# Fitting a minibinder to a Vibrio beta-barrel protein

The surface this binder covers is a stretch of beta strands, rich in hydrophobic side chains and glycines, on an outer membrane beta-barrel domain-containing protein from Vibrio. The binder has 70 residues and three helices. All structures and binding effects here come from computer models, not measurements.

Target: MLKKTSLFGTLLLATLLPTTASANNFNYNFFEVRTALSPESMGAEFNTYFTENSHLIARIDSRFEGDWDAAGGIGFNGPVNPFADIYGQMLIHSVRGSDDEGNKNDVMMELNIGTRVWLTNQIEGHLRVGRNEDHSIFIGGLRFHSTQQMTISAEARNAGLWGPQISMGVRFQF

Starting binder: DKKKLKKKMKKKFKKKWKKLFKEIEAALGGDSPALKKILKRILKNIDDFFDAIDDDDDDIFDLLEAMDGV

The two are predicted to dock like this:
Amino acid sequence: MLKKTSLFGTLLLATLLPTTASANNFNYNFFEVRTALSPESMGAEFNTYFTENSHLIARIDSRFEGDWDAAGGIGFNGPVNPFADIYGQMLIHSVRGSDDEGNKNDVMMELNIGTRVWLTNQIEGHLRVGRNEDHSIFIGGLRFHSTQQMTISAEARNAGLWGPQISMGVRFQF
Amino acid sequence: DKKKLKKKMKKKFKKKWKKLFKEIEAALGGDSPALKKILKRILKNIDDFFDAIDDDDDDIFDLLEAMDGV
């Protein structure tokens, strides 16, 4: 495993190292707005703790042309070492798309696993993999913690609906 | 009703997570002690989540009902 390393492989391996349990390394109380390209979209997301190791999730994303994705769910989070958390999320999606014959609504279930890792005292690495119904999810990127409350991120994002996108986001942690 | 929904969804959540980790292990070429440890932690967190739900957490029961329909 350690003979073949890259930035993403290093992030994954760091989350798998055993250590003494501690408090979460990251905050799961937040509101985020994001914008993405190819195709253009905007989104917002709200996460709030339910317990120390679980959180509730609400998301909305829109392509502006009648295509949208609204989702809600439950996540489970915890530290795996002093610099990394792992989480898993289950979400139900209500997705609206347009086609030649009019609008269509679909209900989909998402299941994902992700990790958040401190690369420096202000830079977080983030990786998420999973499935949205029959489609694979992959999100990876960096988050800069400008303050304890405000972060800025850049991600490569394929959430299993509109194909791969490049996104940027601002997250307010509370 | 709420007690029955909690029990049903707890089982459903655990089953889905076990299935996902089984698929991940297959994709990686076999058993992984690290993934097994992560799965155990997730399953415990699921137990703790459902134990923490109060009968007047109506928004959570609404979410569980929506997820039950999928």
């Amino acid at each position: 495993m350690l003979k073949k390393t890259s930035l993403f492989g290093t992030l994954l391996l760091a989350t798998l190292l055993p250590t003494t349990a501690s408090a979460n390394n990251f905050n799961y109380n937040f509101f985020e707005v994001r914008t993405a390209l190819s195709p253009e979209s905007m989104g917002a997301e709200f996460n709030t703790y339910f317990t120390e190791n679980s959180h509730l999730i609400a998301r909305i994303d829109s392509r502006f042309e009648g295509d949208w994705d609204a989702a809600g769910g439950i996540g489970f989070n915890g530290p795996v070492n002093p610099f990394a958390d792992i989480y898993g999320q289950m979400l139900i999606h209500s997705v609206r798309g347009s086609d030649d014959e009019g609008n269509k609504n679909d209900v989909m279930m998402e299941l994902n696993i992700g990790t958040r890792v401190w690369l420096t005292n202000q830079i977080e690495g983030h990786l998420r993999v999973g499935r949205n119904e029959d489609h694979s999810i992959f999100i990876g990127g960096l988050r800069f913690h400008s303050t304890q409350q405000m972060t800025i991120s850049a991600e490569a994002r394929n959430a299993g609906l509109w194909g791969p996108q490049i996104s940027m986001g601002v997250r307010f942690q509370f | 009703d709420k007690k029955k929904l909690k029990k049903k969804m707890k089982k459903k959540f655990k089953k889905k997570w076990k299935k996902l980790f089984k698929e991940i292990e297959a994709a990686l070429g076999g058993d992984s002690p690290a993934l097994k440890k992560i799965l155990k932690r997730i399953l415990k967190n699921i137990d703790d989540f459902f134990d923490a739900i109060d009968d007047d957490d109506d928004d959570i029961f609404d979410l569980l009902e929506a997820m039950d329909g999928v």

Every edit is to the binder. Each mutant is compared with the parent, the best design so far, and its edits are kept only if it becomes the new parent.

## Threonine in place of Leu20, histidine in place of Phe49

Q: Leu20 touches target Leu111, while Phe49 sits among target Phe50, Ser54, Ile74 and Phe76. Is this mutant predicted to bind worse?

A: Yes, far worse. No reliable complex emerges. Both edits make hydrophobic contacts more polar, so either could be responsible.

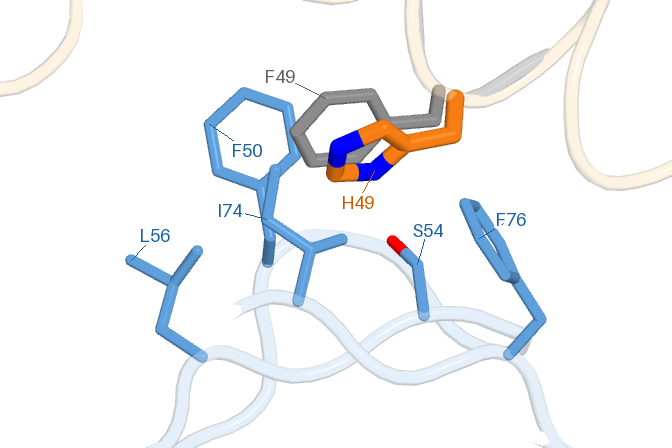
Histidine (orange) in place of Phe49 (gray), overlaid on the parent's pose, with target Phe50, Ile74 and Phe76 (blue). In every panel, a dashed line is a polar contact in that particular model; some don't hold up in repeat predictions, and the text doesn't count them.

## Serine in place of Asn45, leucine in place of Ala66

Q: Asn45 rests against target Phe76, and Ala66 grazes target Ile92. Does the modelled mutant hold on more tightly?

A: Seemingly not; its grip loosens. Both positions keep their contacts, but binder Ile60 loses target Leu56, perhaps through a shift in packing.

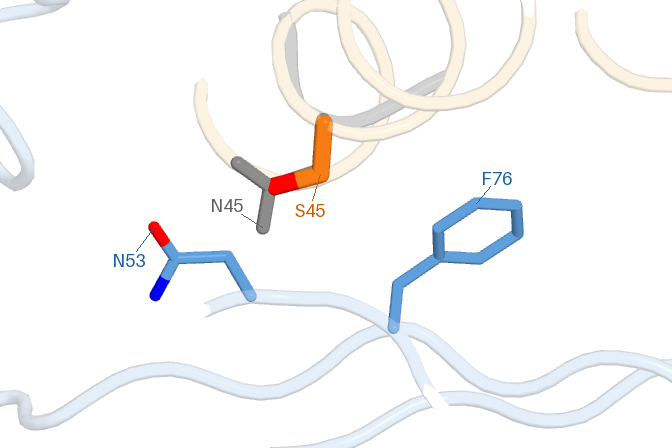
Serine in place of Asn45 near target Asn53 and Phe76, with the parent overlaid on the mutant's pose.

## Leucine in place of Ile53, glutamine in place of Val70

Q: Both lie in loops, Ile53 against target Phe50 and Val70 against target Ile92 and Met109. Does the mutant lose predicted affinity?

A: No, it gains affinity and becomes the parent. Leu53 only brushes Phe50, while Gln70 adds target Val107. Glutamine's longer reach may help, though neither edit is tested alone.

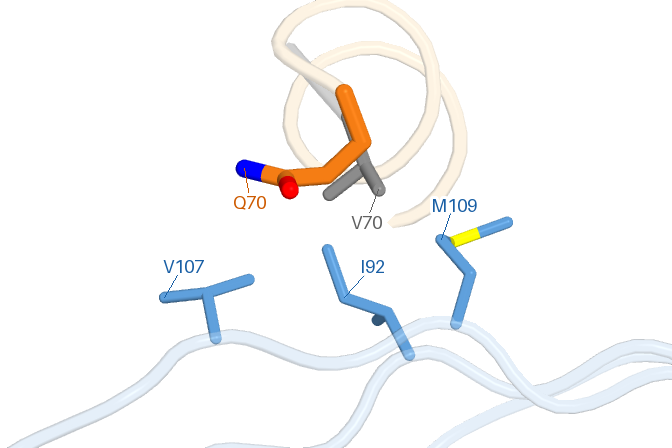
Glutamine in place of Val70, with target Ile92, Val107 and Met109.

## Glutamine in place of Leu20

Q: Leu20, in the first helix, meets target Leu111. My colleague expects poorer binding. Does the prediction agree?

A: Yes, it does. Gln20 still meets Leu111, and binder Ala34 gains target Leu16, but a polar amide probably suits Leu111 less than leucine does.

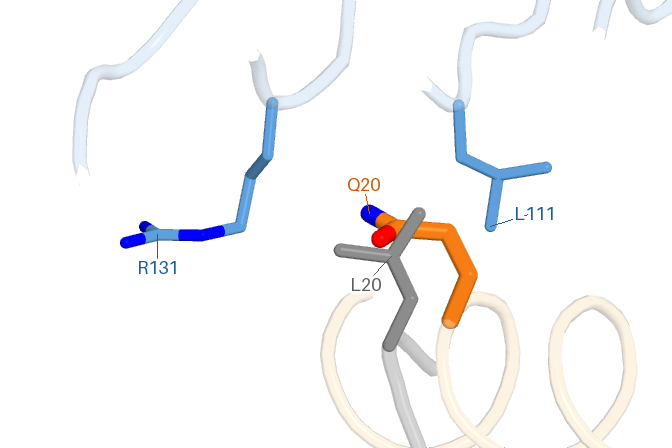
Glutamine in place of Leu20, with target Leu111 and Arg131.

## Histidine in place of Phe13

Q: Phe13, in the first helix, lies against target Ile74, Phe76 and Met90. Is the mutant expected to bind worse?

A: Yes, much worse, with no dependable placement on the target. A smaller, polar ring seems a poor match for this greasy patch.

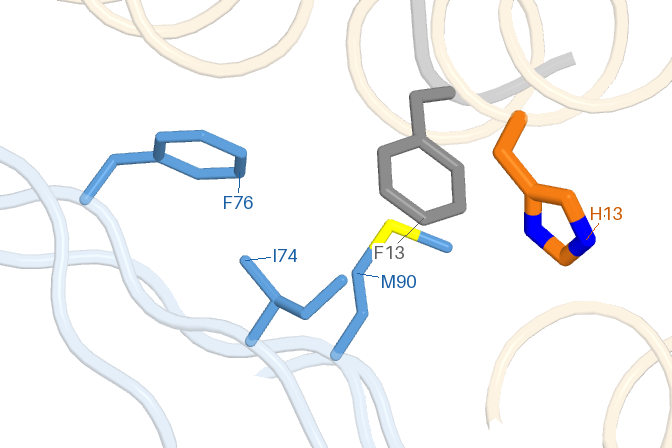
Histidine in place of Phe13, overlaid on the parent's pose, with target Ile74, Phe76 and Met90.

## Leucine in place of Phe13, histidine in place of Lys16

Q: Both original residues touch target Met90, and Phe13 also reaches Ile74 and Phe76. Is the computed grip tighter?

A: Seemingly not; it loosens greatly. His16 keeps Met90, but Leu13 misses Phe76. Binder Trp17 and Leu63 also lose Met90 and Ile74, respectively. Removing the phenyl ring may unsettle this cluster, though His16 could contribute.

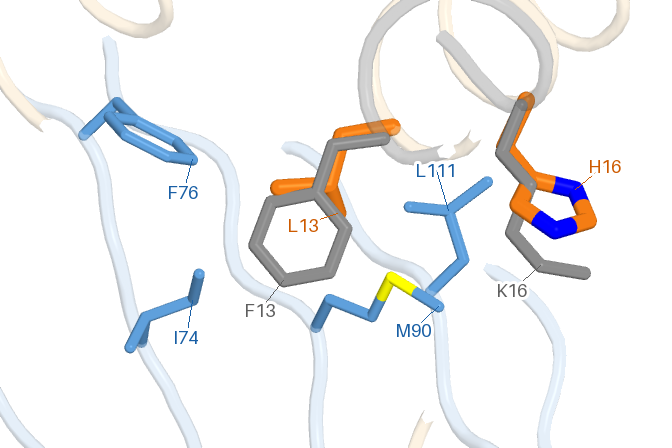
Leucine in place of Phe13 and histidine in place of Lys16, with target Ile74, Phe76 and Met90.

## Tyrosine in place of Phe49

Q: From the second helix, Phe49 contacts target Phe50, Ser54, Ile74 and Phe76. Is predicted affinity lost?

A: Yes, a great deal, and no convincing complex forms. Tyrosine adds only a hydroxyl, suggesting that the site lacks room or a hydrogen-bond partner for it.

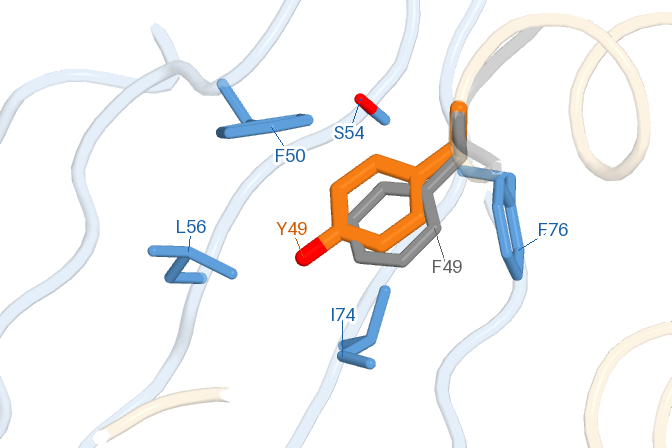
Tyrosine in place of Phe49, overlaid on the parent's pose, with target Phe50, Ser54, Ile74 and Phe76.

## Glutamate in place of Lys16

Q: Lys16, in the first helix, leans on target Met90. Is my colleague right to expect weaker binding?

A: No, predicted binding is stronger, and this mutant becomes the parent. Glu16 keeps Met90 and forms a salt bridge with target Arg131, which likely explains the gain.

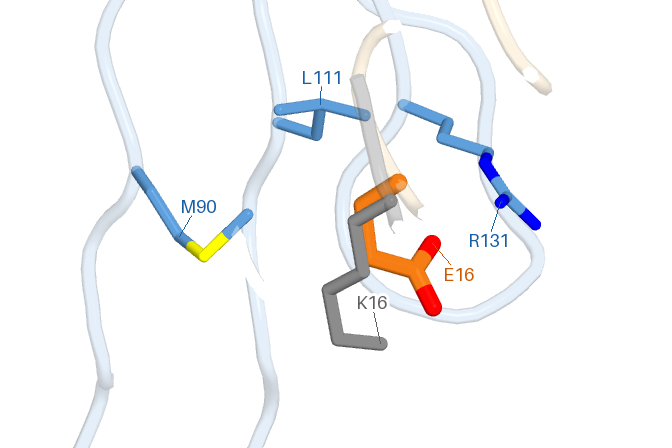
Glutamate in place of Lys16, with target Met90, Leu111 and Arg131.

## Methionine in place of Phe21

Q: Phe21, in the first helix, touches target Ile113. Is this mutant predicted to bind worse?

A: No, about equally, so the parent stays. Met21 keeps Ile113, which binder Trp17, Leu20 and Ile42 now also reach, perhaps compensating for the missing ring.

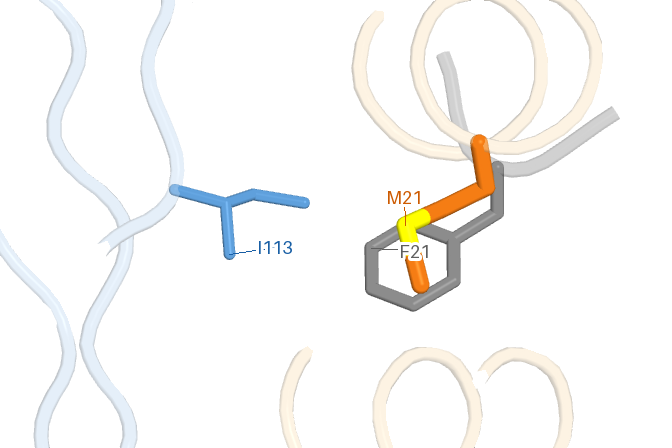
Methionine in place of Phe21, with target Ile113.

## Tyrosine in place of Ile46, glutamine in place of Met67

Q: Ile46 meets target Phe76, while Met67 spans target Met90, Leu91, Ile92 and Met109. Does the modelled mutant hold on more tightly?

A: Seemingly not; its grip loosens sharply, and its position becomes uncertain. Tyrosine's bulk, glutamine's polarity or both may disrupt hydrophobic packing.

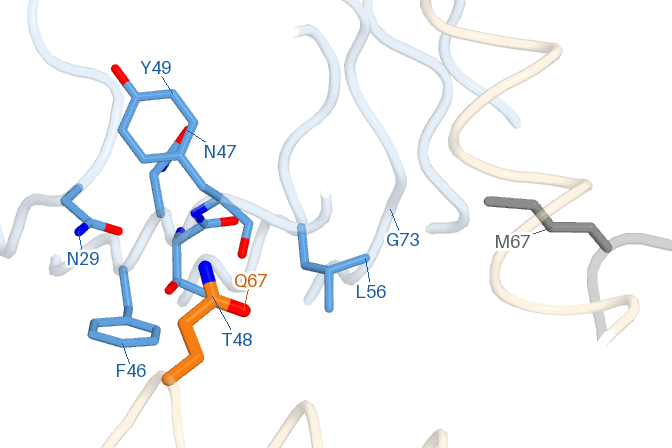
Glutamine in place of Met67, overlaid on the parent's pose, with target residues including Phe46, Leu56 and Gly73.

## Alanine in place of Leu63

Q: Leu63, in the third helix, covers target Gly72, Gly73 and Ile74. Does the mutant lose computed affinity?

A: Yes, heavily, leaving no trustworthy bound structure. Glycines leave a low spot on a sheet, and alanine is probably too short to fill it.

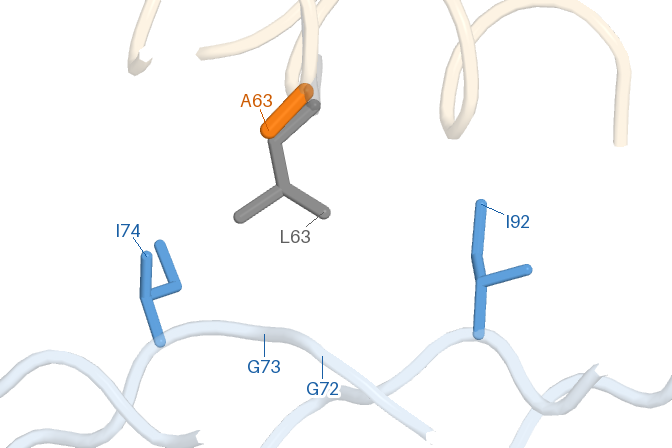
Alanine in place of Leu63, with target Gly72, Gly73 and Ile74.

## Glutamine in place of Lys19

Q: Lys19, in the first helix, sits near target Arg131, also positive. My colleague anticipates poorer binding. What is your view?

A: Predicted binding is comparable, and the parent stays. Gln19 makes no lasting contact, while binder Leu20 gains target Ile113 and binder Ile38 gains target Val80. Any repulsion from lysine seems minor.

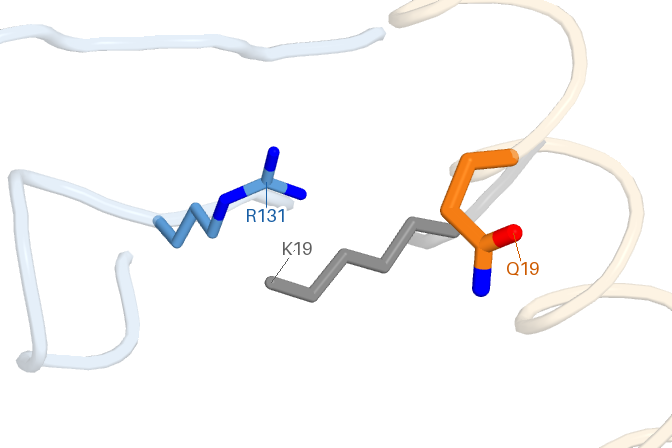
Glutamine in place of Lys19, with target Arg131.

## Tyrosine in place of Phe21, isoleucine in place of Phe49

Q: Phe21 contacts target Ile113, and Phe49 nestles among target Phe50, Ser54, Ile74 and Phe76. Is binding expected to worsen?

A: Yes, greatly, and the binder cannot be placed reliably. A hydroxyl beside Ile113 or the loss of Phe49's flat ring could each be the cause.

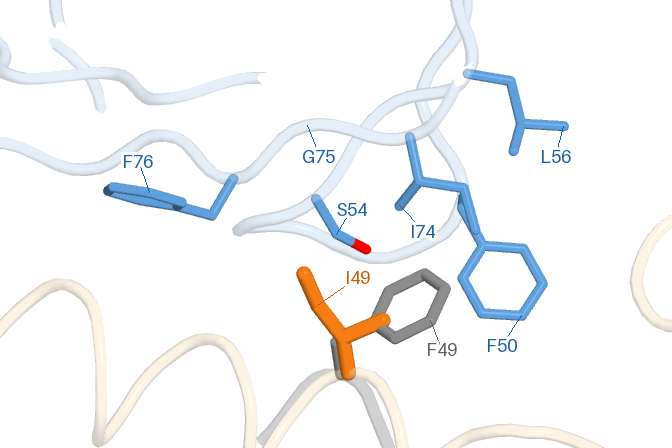
Isoleucine in place of Phe49, with target Phe50, Ser54, Ile74 and Phe76.

## Threonine in place of Met67

Q: From the third helix, Met67 reaches target Met90, Leu91, Ile92 and Met109. Does the predicted hold tighten?

A: Seemingly not; it is far looser, with no credible complex. Short, polar threonine probably cannot cover this hydrophobic patch.

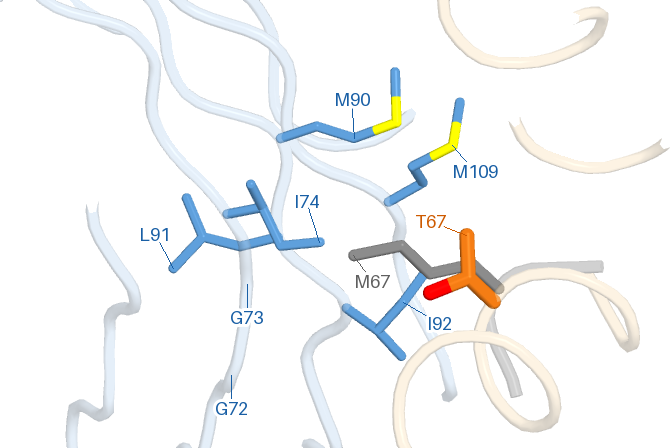
Threonine in place of Met67, with target Met90, Leu91, Ile92 and Met109.

## Serine in place of both Leu20 and Ala52

Q: Leu20 presses on target Leu111, while Ala52 skims target Phe50 and Thr51. Does modelled affinity fall?

A: Yes, steeply. Ser52 keeps those light contacts, but Ser20 scarcely reaches Leu111, although binder Trp17 gains target Ile113. Poorer packing at position 20 would fit the earlier glutamine result, but Ser52 may share the blame.

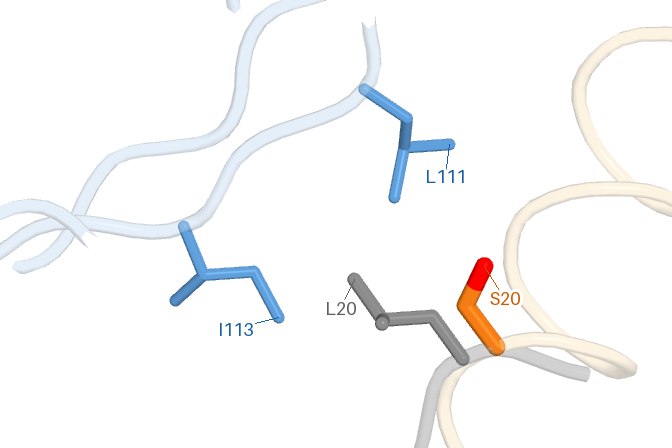
Serine in place of Leu20, with target Leu111 and Ile113.

## Isoleucine in place of Met67

Q: Met67 lies across target Met90, Leu91, Ile92 and Met109. Is predicted binding poorer, as my colleague thinks?

A: Yes, far poorer. Ile67 keeps Ile92 and Met109 but loses Met90 and Leu91, while binder Ala66 gains Ile92. Hydrophobicity alone seems insufficient without methionine's long, unbranched shape.

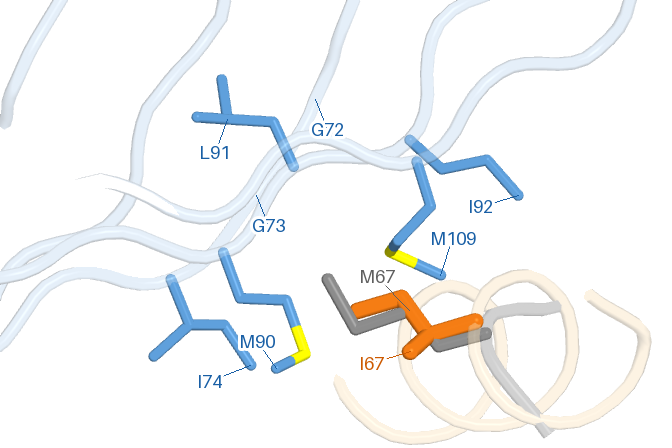
Isoleucine in place of Met67, with target Met90, Leu91, Ile92 and Met109.

## Methionine in place of Ile46, tryptophan in place of Ala52

Q: In the second helix, Ile46 touches target Phe76, and Ala52 brushes target Phe50 and Thr51. Is this mutant predicted to bind worse?

A: Yes, far worse, with no well-defined complex. Tryptophan may crowd the interface, or methionine may fit Phe76 poorly; the two cannot be separated here.

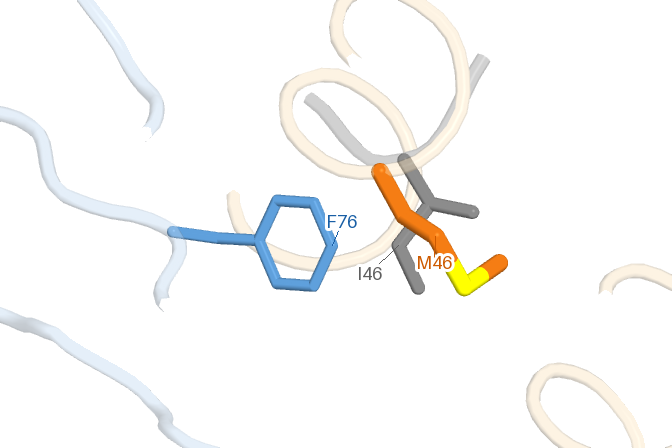
Methionine in place of Ile46, overlaid on the parent's pose, with target Phe76.

## Glycine in place of Ile38

Q: Ile38, in the second helix, rests on target Ile86. Does the modelled mutant hold on more tightly?

A: Seemingly yes, and it becomes the parent. Gly38 hardly reaches Ile86, but binder Glu16 gains target Leu111, Leu20 gains target Ile113, and Trp17 hydrogen-bonds to the backbone of target Asn112. Removing bulk may let the first helix settle closer.

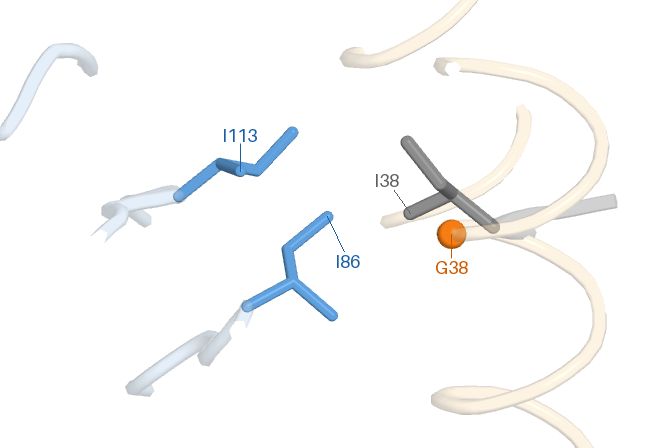
Glycine in place of Ile38, with target Ile86 and Ile113.

## What this target wants from a binder

The best design carries glutamate in place of Lys16, glycine in place of Ile38, leucine in place of Ile53 and glutamine in place of Val70. It is predicted to bind far better than the starting binder, through a confidently modelled interface.

Final binder: DKKKLKKKMKKKFKKEWKKLFKEIEAALGGDSPALKKGLKRILKNIDDFFDALDDDDDDIFDLLEAMDGQ

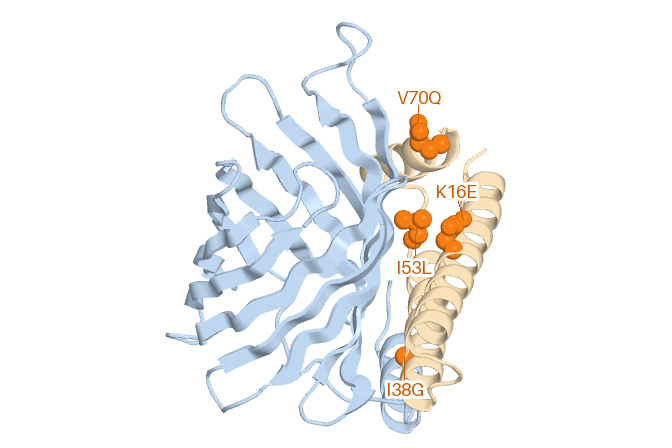
The final complex, with the target pale blue, the binder pale orange and changed side chains as orange spheres.

The predictions favor a closely fitted hydrophobic centre. On the binder, that means phenylalanine at 13 and 49 around target Ile74 and Phe76, leucine at 20 against target Leu111, leucine at 63 over target Gly72 and Gly73, and methionine at 67 spanning target Met90 to Ile92. Binder Trp17 also makes broad contact, though no edit tests it.

Around that centre, the predictions favor glutamate at 16, joining binder Glu23 in pairing with target Arg131, and glycine at 38. Leu53 and Gln70 are favored as a pair, while position 21 tolerates methionine and position 19 glutamine.

The predictions argue against polar side chains at 13, 20 and 67, even an added hydroxyl at 49, shortening Leu63, and trading Met67 for a shorter, branched residue.